The target is a PaaI family thioesterase from Cellvibrionales: MMNPESFNKDDQDNLPGLLGIKVLEVGKSRLVAKLDVTRKHMAINGYLHAGSVISLADSSAGYGCMANLPEDATGFTTIEIKSNLLGTVTKGTVRCVASCIHSGRTTQIWECEVISEDSKKMLAKFSCTQLILYR

The starting binder is a nanobody, numbered sequentially along its chain: QVQLVESGGGLVQAGGSLRLSCAASGSITSLNIYGWYRQAPGKQRELVAAITSDDSTKYADSVKGRFTISRDNAKNTVYLQMNSLKPGDTAVYYCNLRLFRGSLVDRYWGQGTQVTVSS

Here is the predicted structure of the unmutated complex.
């Protein structure tokens, strides 16, 4: 199984690292990540920017797909993202649980639930389709 | 660019031991899988052992209990300790590395090192 800290180290100089996204758990067909909210995650209205939430979910689903790639795959690319933003926070820790709901030879579908750790409220539901690459 | 260099092969009598090394150079991501494969004359290349970034291991049934894969992350080096060698272990042994670079997977092979086990 892939080590959570390897994901964090490899992306520390990229967008996930810029946003402070940290992988906590890597399981079979499941991945858990978090971010700790700072002012740089906020929109001007003082609430968590939708892009911060979407970035956490997209990264989590992508990491999940990386850990669940067929052995002969050369990679994947995201071809669809949809997110419903259902709540917000002004501080604290936000958790994302990514789950693989379909894993075929050429596509994987991942869903994410984004939840405030403190209030337990759902902040977003997210879905994406990964096209699996070969050659 | 990544390069893999195997070493440690040679001629050994049945029952003996050898330790193979594979040094990786270049830009190595932390998410990776090292593997040892072997190919005997007239046969297809087969997986011998693999080790993931969390040190989880996988072995071919034919080598379980006799071979041990390990790694040294500081040196970007993977090892294959081969004990209780048999003539059937005679093959060219190849180091393989899969690197996960975000959504892409790069694969590298070494040139191979010959292991010959005499009866």
């Amino acid at each position: 199984m892939m080590n959570p800290e390897s994901f964090n180290k490899d992306d520390q100089d990229n967008l996930p690292g810029l946003l402070g996204i940290k992988v906590l758990e890597v399981g079979k067909s499941r991945l858990v990540a978090k971010l700790d909210v700072t002012r740089k995650h906020m929109a001007i209205n003082g609430y968590l920017h939708a892009g911060s939430v979407i970035s956490l979910a997209d990264s989590s689903a992508g990491y999940g797909c990386m850990a669940n790639l067929p052995e002969d795959a050369t990679g994947f690319t995201t071809i669809e993202i949809k997110s419903n933003l259902l709540g917000t926070v002004t501080k604290g820790t936000v958790r994302c649980v990514a789950s693989c709901i379909h894993s075929g030879r050429t596509t994987q579908i991942w869903e994410c639930e984004v939840i405030s750790e403190d209030s337990k409220k759902m902040l977003a539901k997210f879905s994406c389709t990964q096209l699996i690459l070969y050659r | 660019q990544v390069q893999l260099v195997e070493s440690g092969g040679g001629l050994v009598q049945a029952g003996g031991s050898l330790r193979l090394s594979c040094a990786a150079s270049g830009s190595i991501t932390s998410l990776n899988i090292y593997g040892w494969y072997r190919q005997a004359p007239g046969k297809q290349r087969e997986l011998v052992a693999a080790i993931t970034s969390d040190d989880s291991t996988k072995y071919a049934d034919s080598v379980k209990g006799r071979f041990t894969i390990s790694r040294d992350n500081a040196k970007n080096t993977v090892y294959l300790q081969m004990n209780s060698l048999k003539p059937g272990d005679t093959a060219v042994y190849y180091c393989n590395l899969r690197l996960f670079r975000g959504s892409l997977v790069d694969r590298y092979w070494g040139q191979g090192t010959q292991v010959t086990v005499s009866s």

All structures and outcomes here are model predictions, not experimental results.

The first candidate changes V to A at binder position 105 in CDR3, where valine packs against target T74 and shares a backbone hydrogen bond with it. The variant should bind more tightly than the starting design and becomes the running best. A105 keeps only the backbone bond, while binder R98 gains bonds to the target's P70 and A73 backbone and binder F100 reaches target M66. The smaller side chain may let CDR3 settle closer.

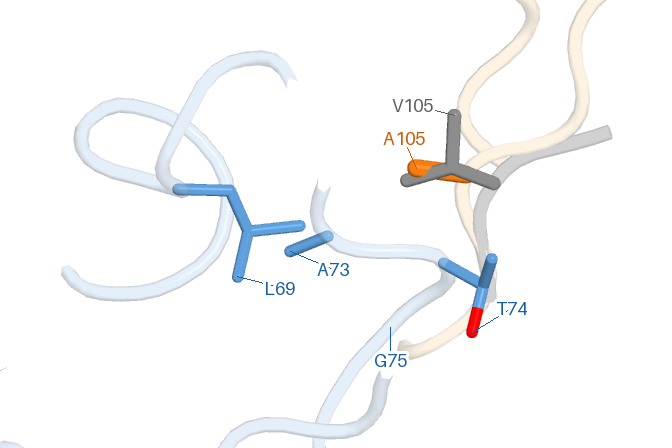
V to A at position 105 beside target A73, T74 and G75, with the old side chain gray, the new one orange and target residues blue. Each close-up shows one of several predicted models, with close polar atoms joined by dashes; the text follows the consensus of the predictions, so the two can differ.

The next candidate changes S to L at position 53 in CDR2 and A to W at position 105. These residues hydrogen-bond to the backbone of target N3 and T74, respectively. The modelled variant seems to bind far less strongly than the running best and is dropped. No reliable pose emerges; either larger side chain could crowd the interface.

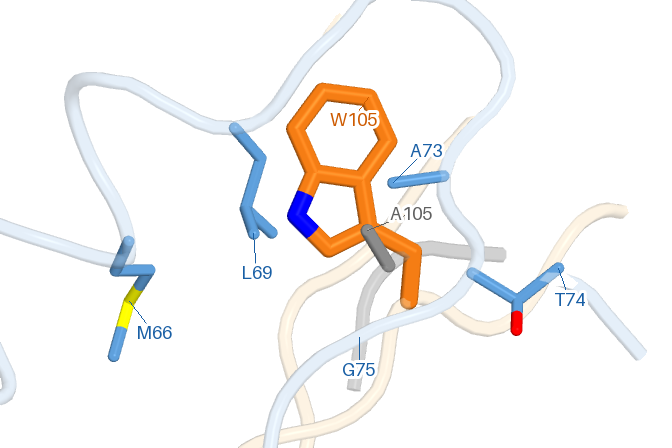
A to W at position 105, with target M66, L69 and T74.

Two CDR2 changes follow, T to V at position 52 and S to F at position 56, both at residues that only graze target M1. Predicted affinity improves, and this candidate becomes the running best. V52 packs against target M2 and A67 and forms a backbone bond with M2, while F56 lies against target G27, K28 and N68. Binder S30 and N32 gain backbone bonds to target M1. Added nonpolar packing probably helps seat the target's N-terminus differently, though the changes share the credit.

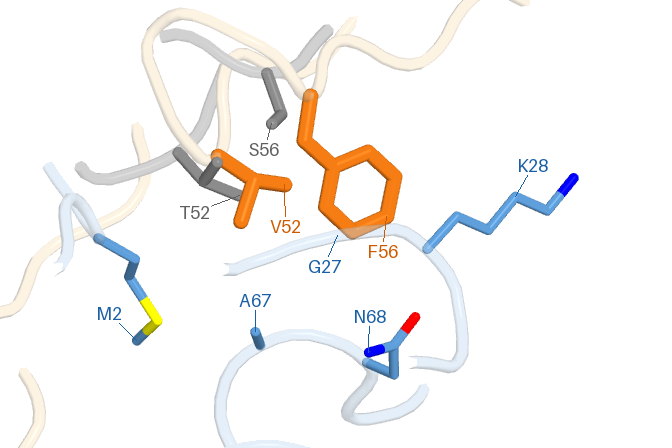
S to F at position 56 and T to V at position 52 near target M2, K28, A67 and N68, with the old binder overlaid on the new pose.

Changing F to L at position 56 replaces the ring that covers target G27, K28 and N68. The predicted interface is less stable, so F56 stays. Leucine reaches only K28, and binder D54 sits near the like-charged target E5. A broad ring apparently fits this patch better than a branched side chain.

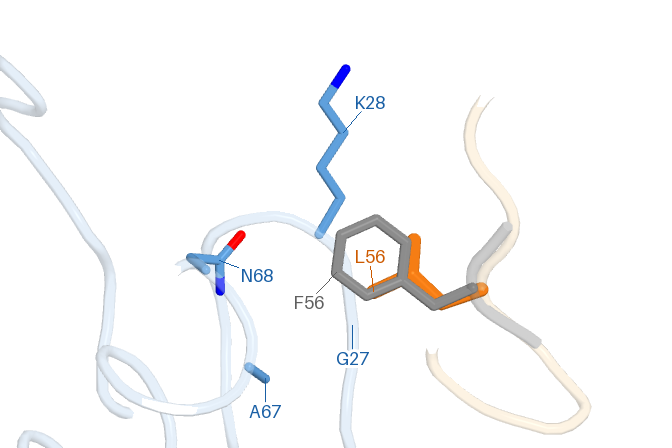
F to L at position 56, with target G27, K28 and N68.

The next candidate changes S to G at position 30 in CDR1 and D to A at position 54 in CDR2. S30 hydrogen-bonds to target D10 and the M1 backbone, while D54 bonds to and packs against target N3. The computed outcome is a large loss in engagement, and neither change is kept. The model cannot place the binder with confidence. Removing hydrogen-bonding side chains is a plausible cause, but their contributions cannot be separated.

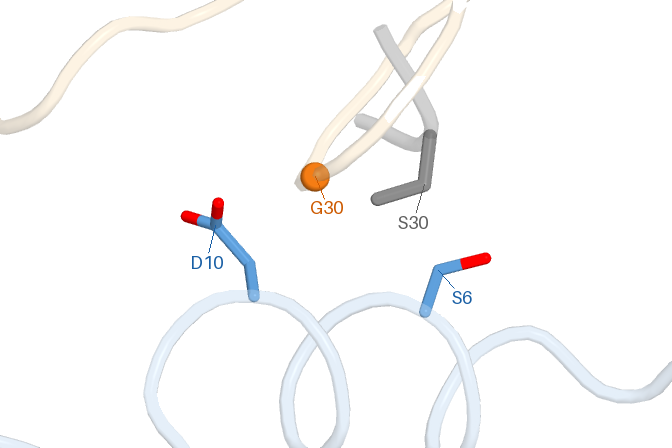
S to G at position 30, with target S6 and D10.

N to M at position 32 in CDR1 is paired with S to Y at position 53. N32 hydrogen-bonds to the target's M1 backbone, and S53 now packs against target M2 and N3. Predicted affinity falls sharply, and the pair is discarded. No dependable pose is found. Tyrosine may be too large for the space beside the target's N-terminus, although methionine could also contribute.

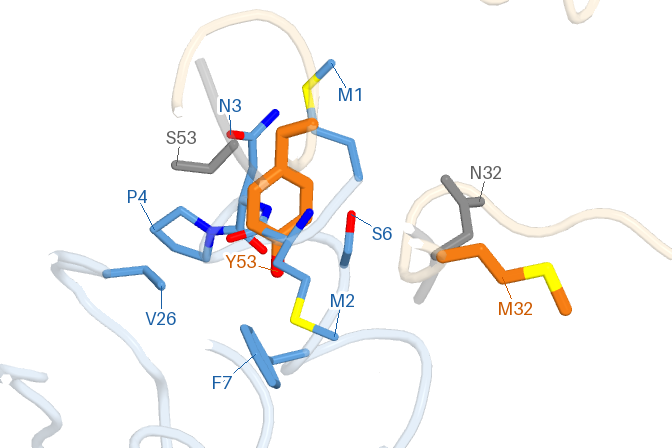
S to Y at position 53 and N to M at position 32 near target M1, M2 and N3, with the variant overlaid on the earlier design's pose.

S to E at position 103 in CDR3 replaces a residue that packs against target F76 and bonds to its backbone through both main chain and side chain. The variant should bind about as well as the running best, which is retained. E103 keeps the packing and main-chain bond, while binder Y37 gains a hydrogen bond and binder R98 a salt bridge to target E71. The serine hydroxyl appears dispensable, or these gains offset its loss.

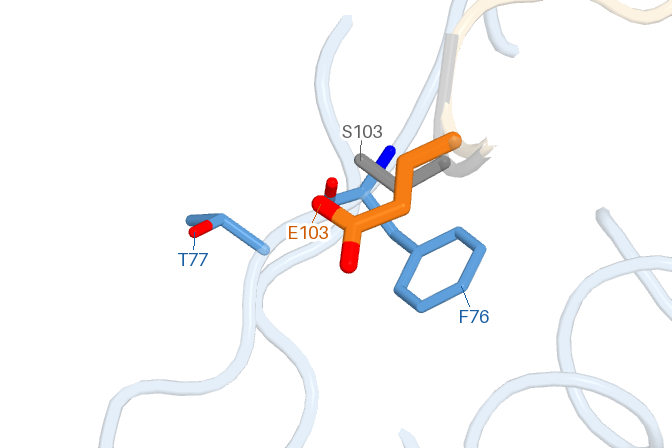
S to E at position 103, with target F76 and T77.

Another candidate combines N to R at position 32 with S to I at position 103, replacing residues bonded to target M1 and F76, respectively. It seems to bind about as strongly in the model, so the running best stands. R32 only brushes M1 and M2, and I103 packs against F76 without hydrogen bonds. New contacts elsewhere, including binder Y34 against target M1, may compensate.

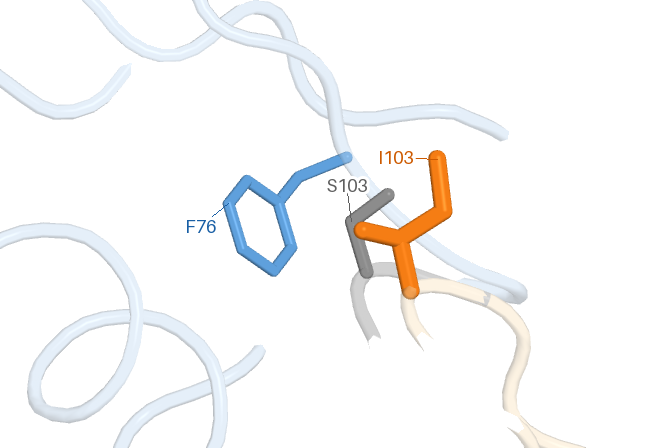
S to I at position 103, with target F76.

V to T at position 52 and F to T at position 56 replace residues that pack against target M2 and A67, and G27, K28 and N68, respectively. Predicted affinity is reduced, and the changes are rejected. T52 bonds to the target's M1 backbone, T56 scarcely reaches M1, and CDR1 reverts toward its starting contacts with target S6 and D10. Polar threonines apparently cannot replace the nonpolar packing.

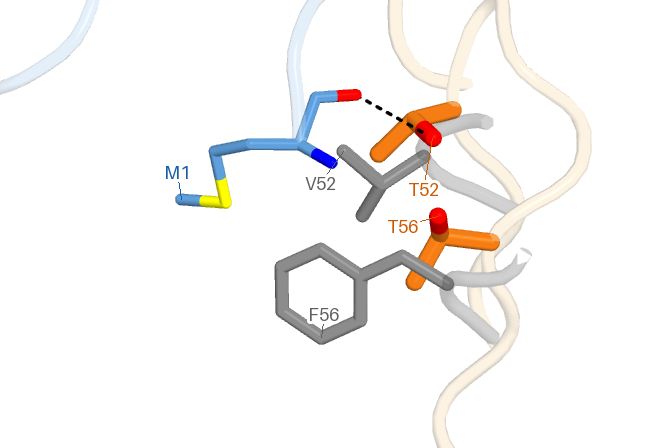
F to T at position 56 and V to T at position 52 near target M1, with the old binder overlaid on the new pose.

S to N at position 53 is tested alone, where serine rests against target M2 and N3. The modelled interface is much less stable, so serine stays. N53 keeps the packing and bonds to the target's M1 backbone, but binder S30 and N32 lose their bonds to M1. Even modest added bulk may displace the target's N-terminus, consistent with the leucine and tyrosine candidates.

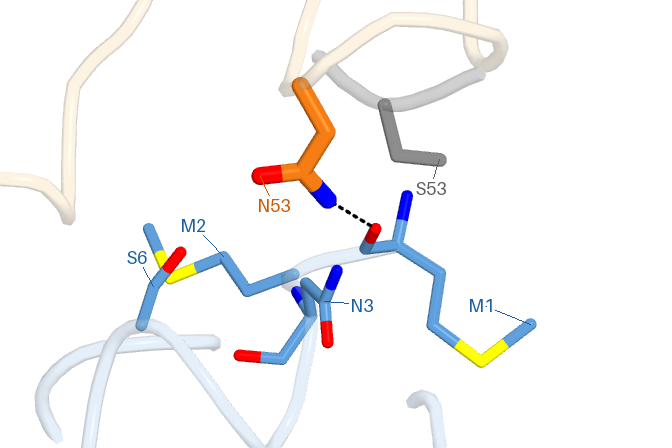
S to N at position 53 near target M1, M2 and N3, with the old binder overlaid on the new pose.

The next candidate changes L to F at position 31 in CDR1 and S to T at position 103. L31 packs against target M2, S6, F7 and D10, and S103 engages target F76. The predicted result is a large loss in engagement, and the candidate is set aside. T103 preserves serine's contacts, whereas F31 shifts toward target M66 and A67, and binder S30 and N32 lose their bonds to target M1. The larger ring is the likelier cause, though it is not tested alone.

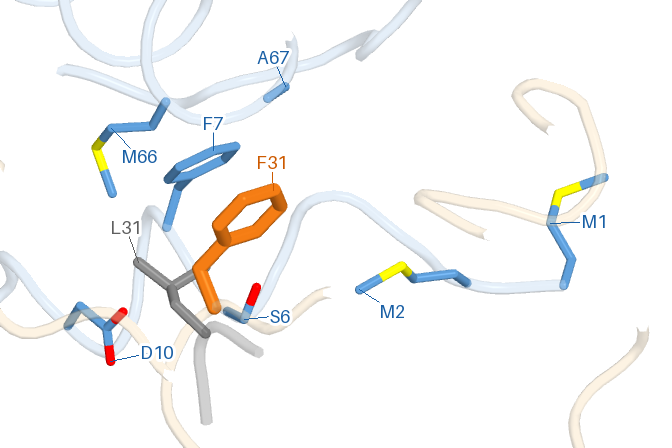
L to F at position 31, with target M2, F7, D10, M66 and A67.

F to H at position 56 again alters the residue covering target G27, K28 and N68. Computed affinity decreases, and phenylalanine is retained. H56 makes no lasting target contact, and binder V52 loses its packing against target A67. A smaller, more polar ring seems a poor substitute.

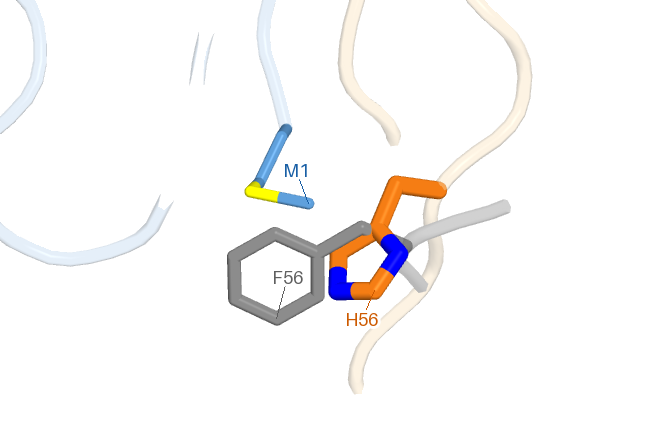
F to H at position 56 near target M1, with the old binder overlaid on the new pose.

N to K at position 32 replaces the asparagine bonded to the target's M1 backbone. The variant should bind about as well as the running best and is not adopted. K32 makes only glancing contact with target M1 and M2. Together with the arginine candidate, this suggests that the bonds from N32 are not essential.

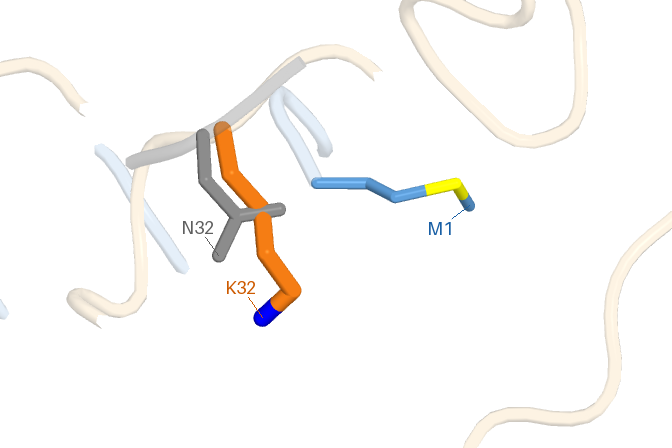
N to K at position 32, with target M1.

F to Y at position 100 in CDR3 adds a hydroxyl to a ring packed against target M2, M66 and L69. The modelled variant seems to bind far less strongly and is dropped. It has no trustworthy pose, possibly because this hydrophobic site offers the hydroxyl neither room nor a bonding partner.

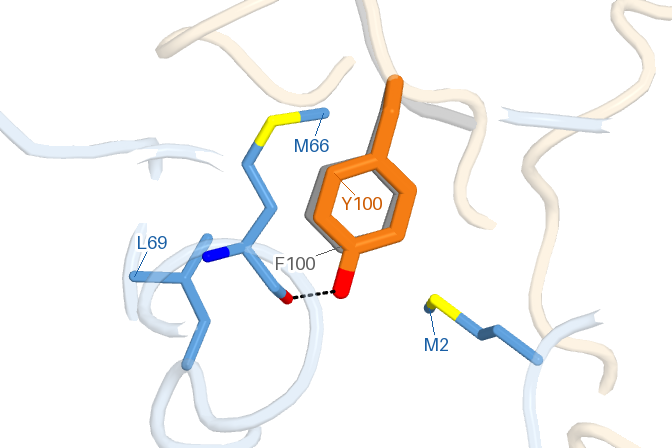
F to Y at position 100, with target M2, M66 and L69.

V to R at position 52 replaces the side chain lying against target M2 and A67. Predicted affinity is greatly reduced, so valine stays. The binding pose becomes uncertain, probably because a long, charged side chain fits poorly in this nonpolar space.

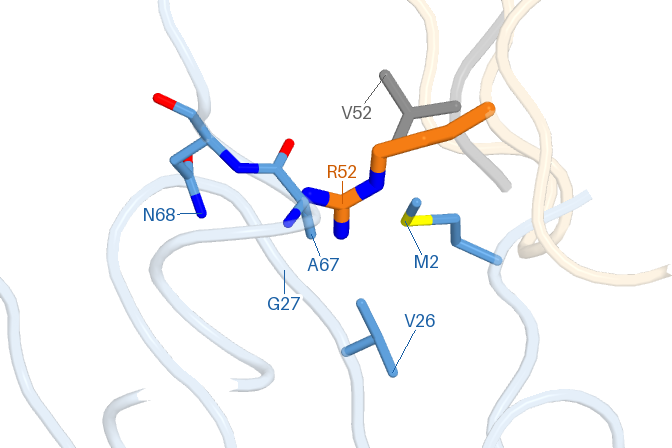
V to R at position 52 near target M2 and A67, with the variant overlaid on the earlier design's pose.

The best design overall carries V to A at position 105, T to V at position 52 and S to F at position 56. Its interface is modelled with confidence, and it is predicted to bind far better than the starting design.

Its sequence is: QVQLVESGGGLVQAGGSLRLSCAASGSITSLNIYGWYRQAPGKQRELVAAIVSDDFTKYADSVKGRFTISRDNAKNTVYLQMNSLKPGDTAVYYCNLRLFRGSLADRYWGQGTQVTVSS

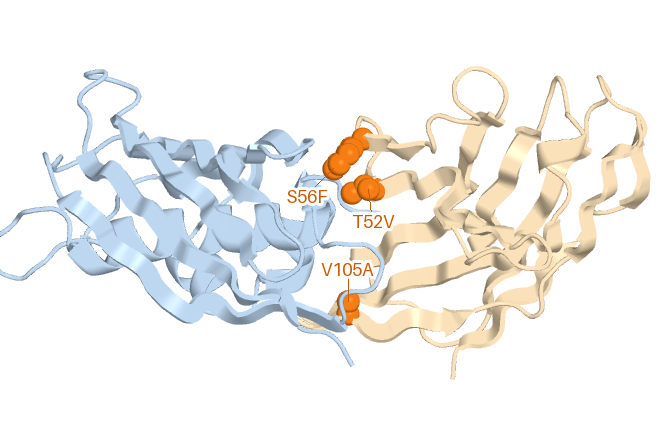
The final complex, with the target pale blue, the binder pale orange and side chains that differ from the start shown as orange spheres.

For this target, the predictions favor a binder that holds the N-terminal M1 to N3 segment with hydrogen bonds and close nonpolar packing. On the binder, this means leucine at 31, valine at 52, a small serine at 53, and phenylalanine at 100 against target M2, M66 and L69. Phenylalanine at 56 best covers target G27, K28 and N68. Polar S30 and D54 are worth keeping, although they are only tested together. Along the target's T74 to F76 strand, CDR3 makes backbone bonds, with a small alanine preferred at 105. Binder positions 32 and 103 tolerate several side chains. The predictions argue against added bulk at 53, and probably at 31 and 105, as well as a long charged residue at 52, a hydroxyl on the ring at 100, and smaller or more polar residues at 56.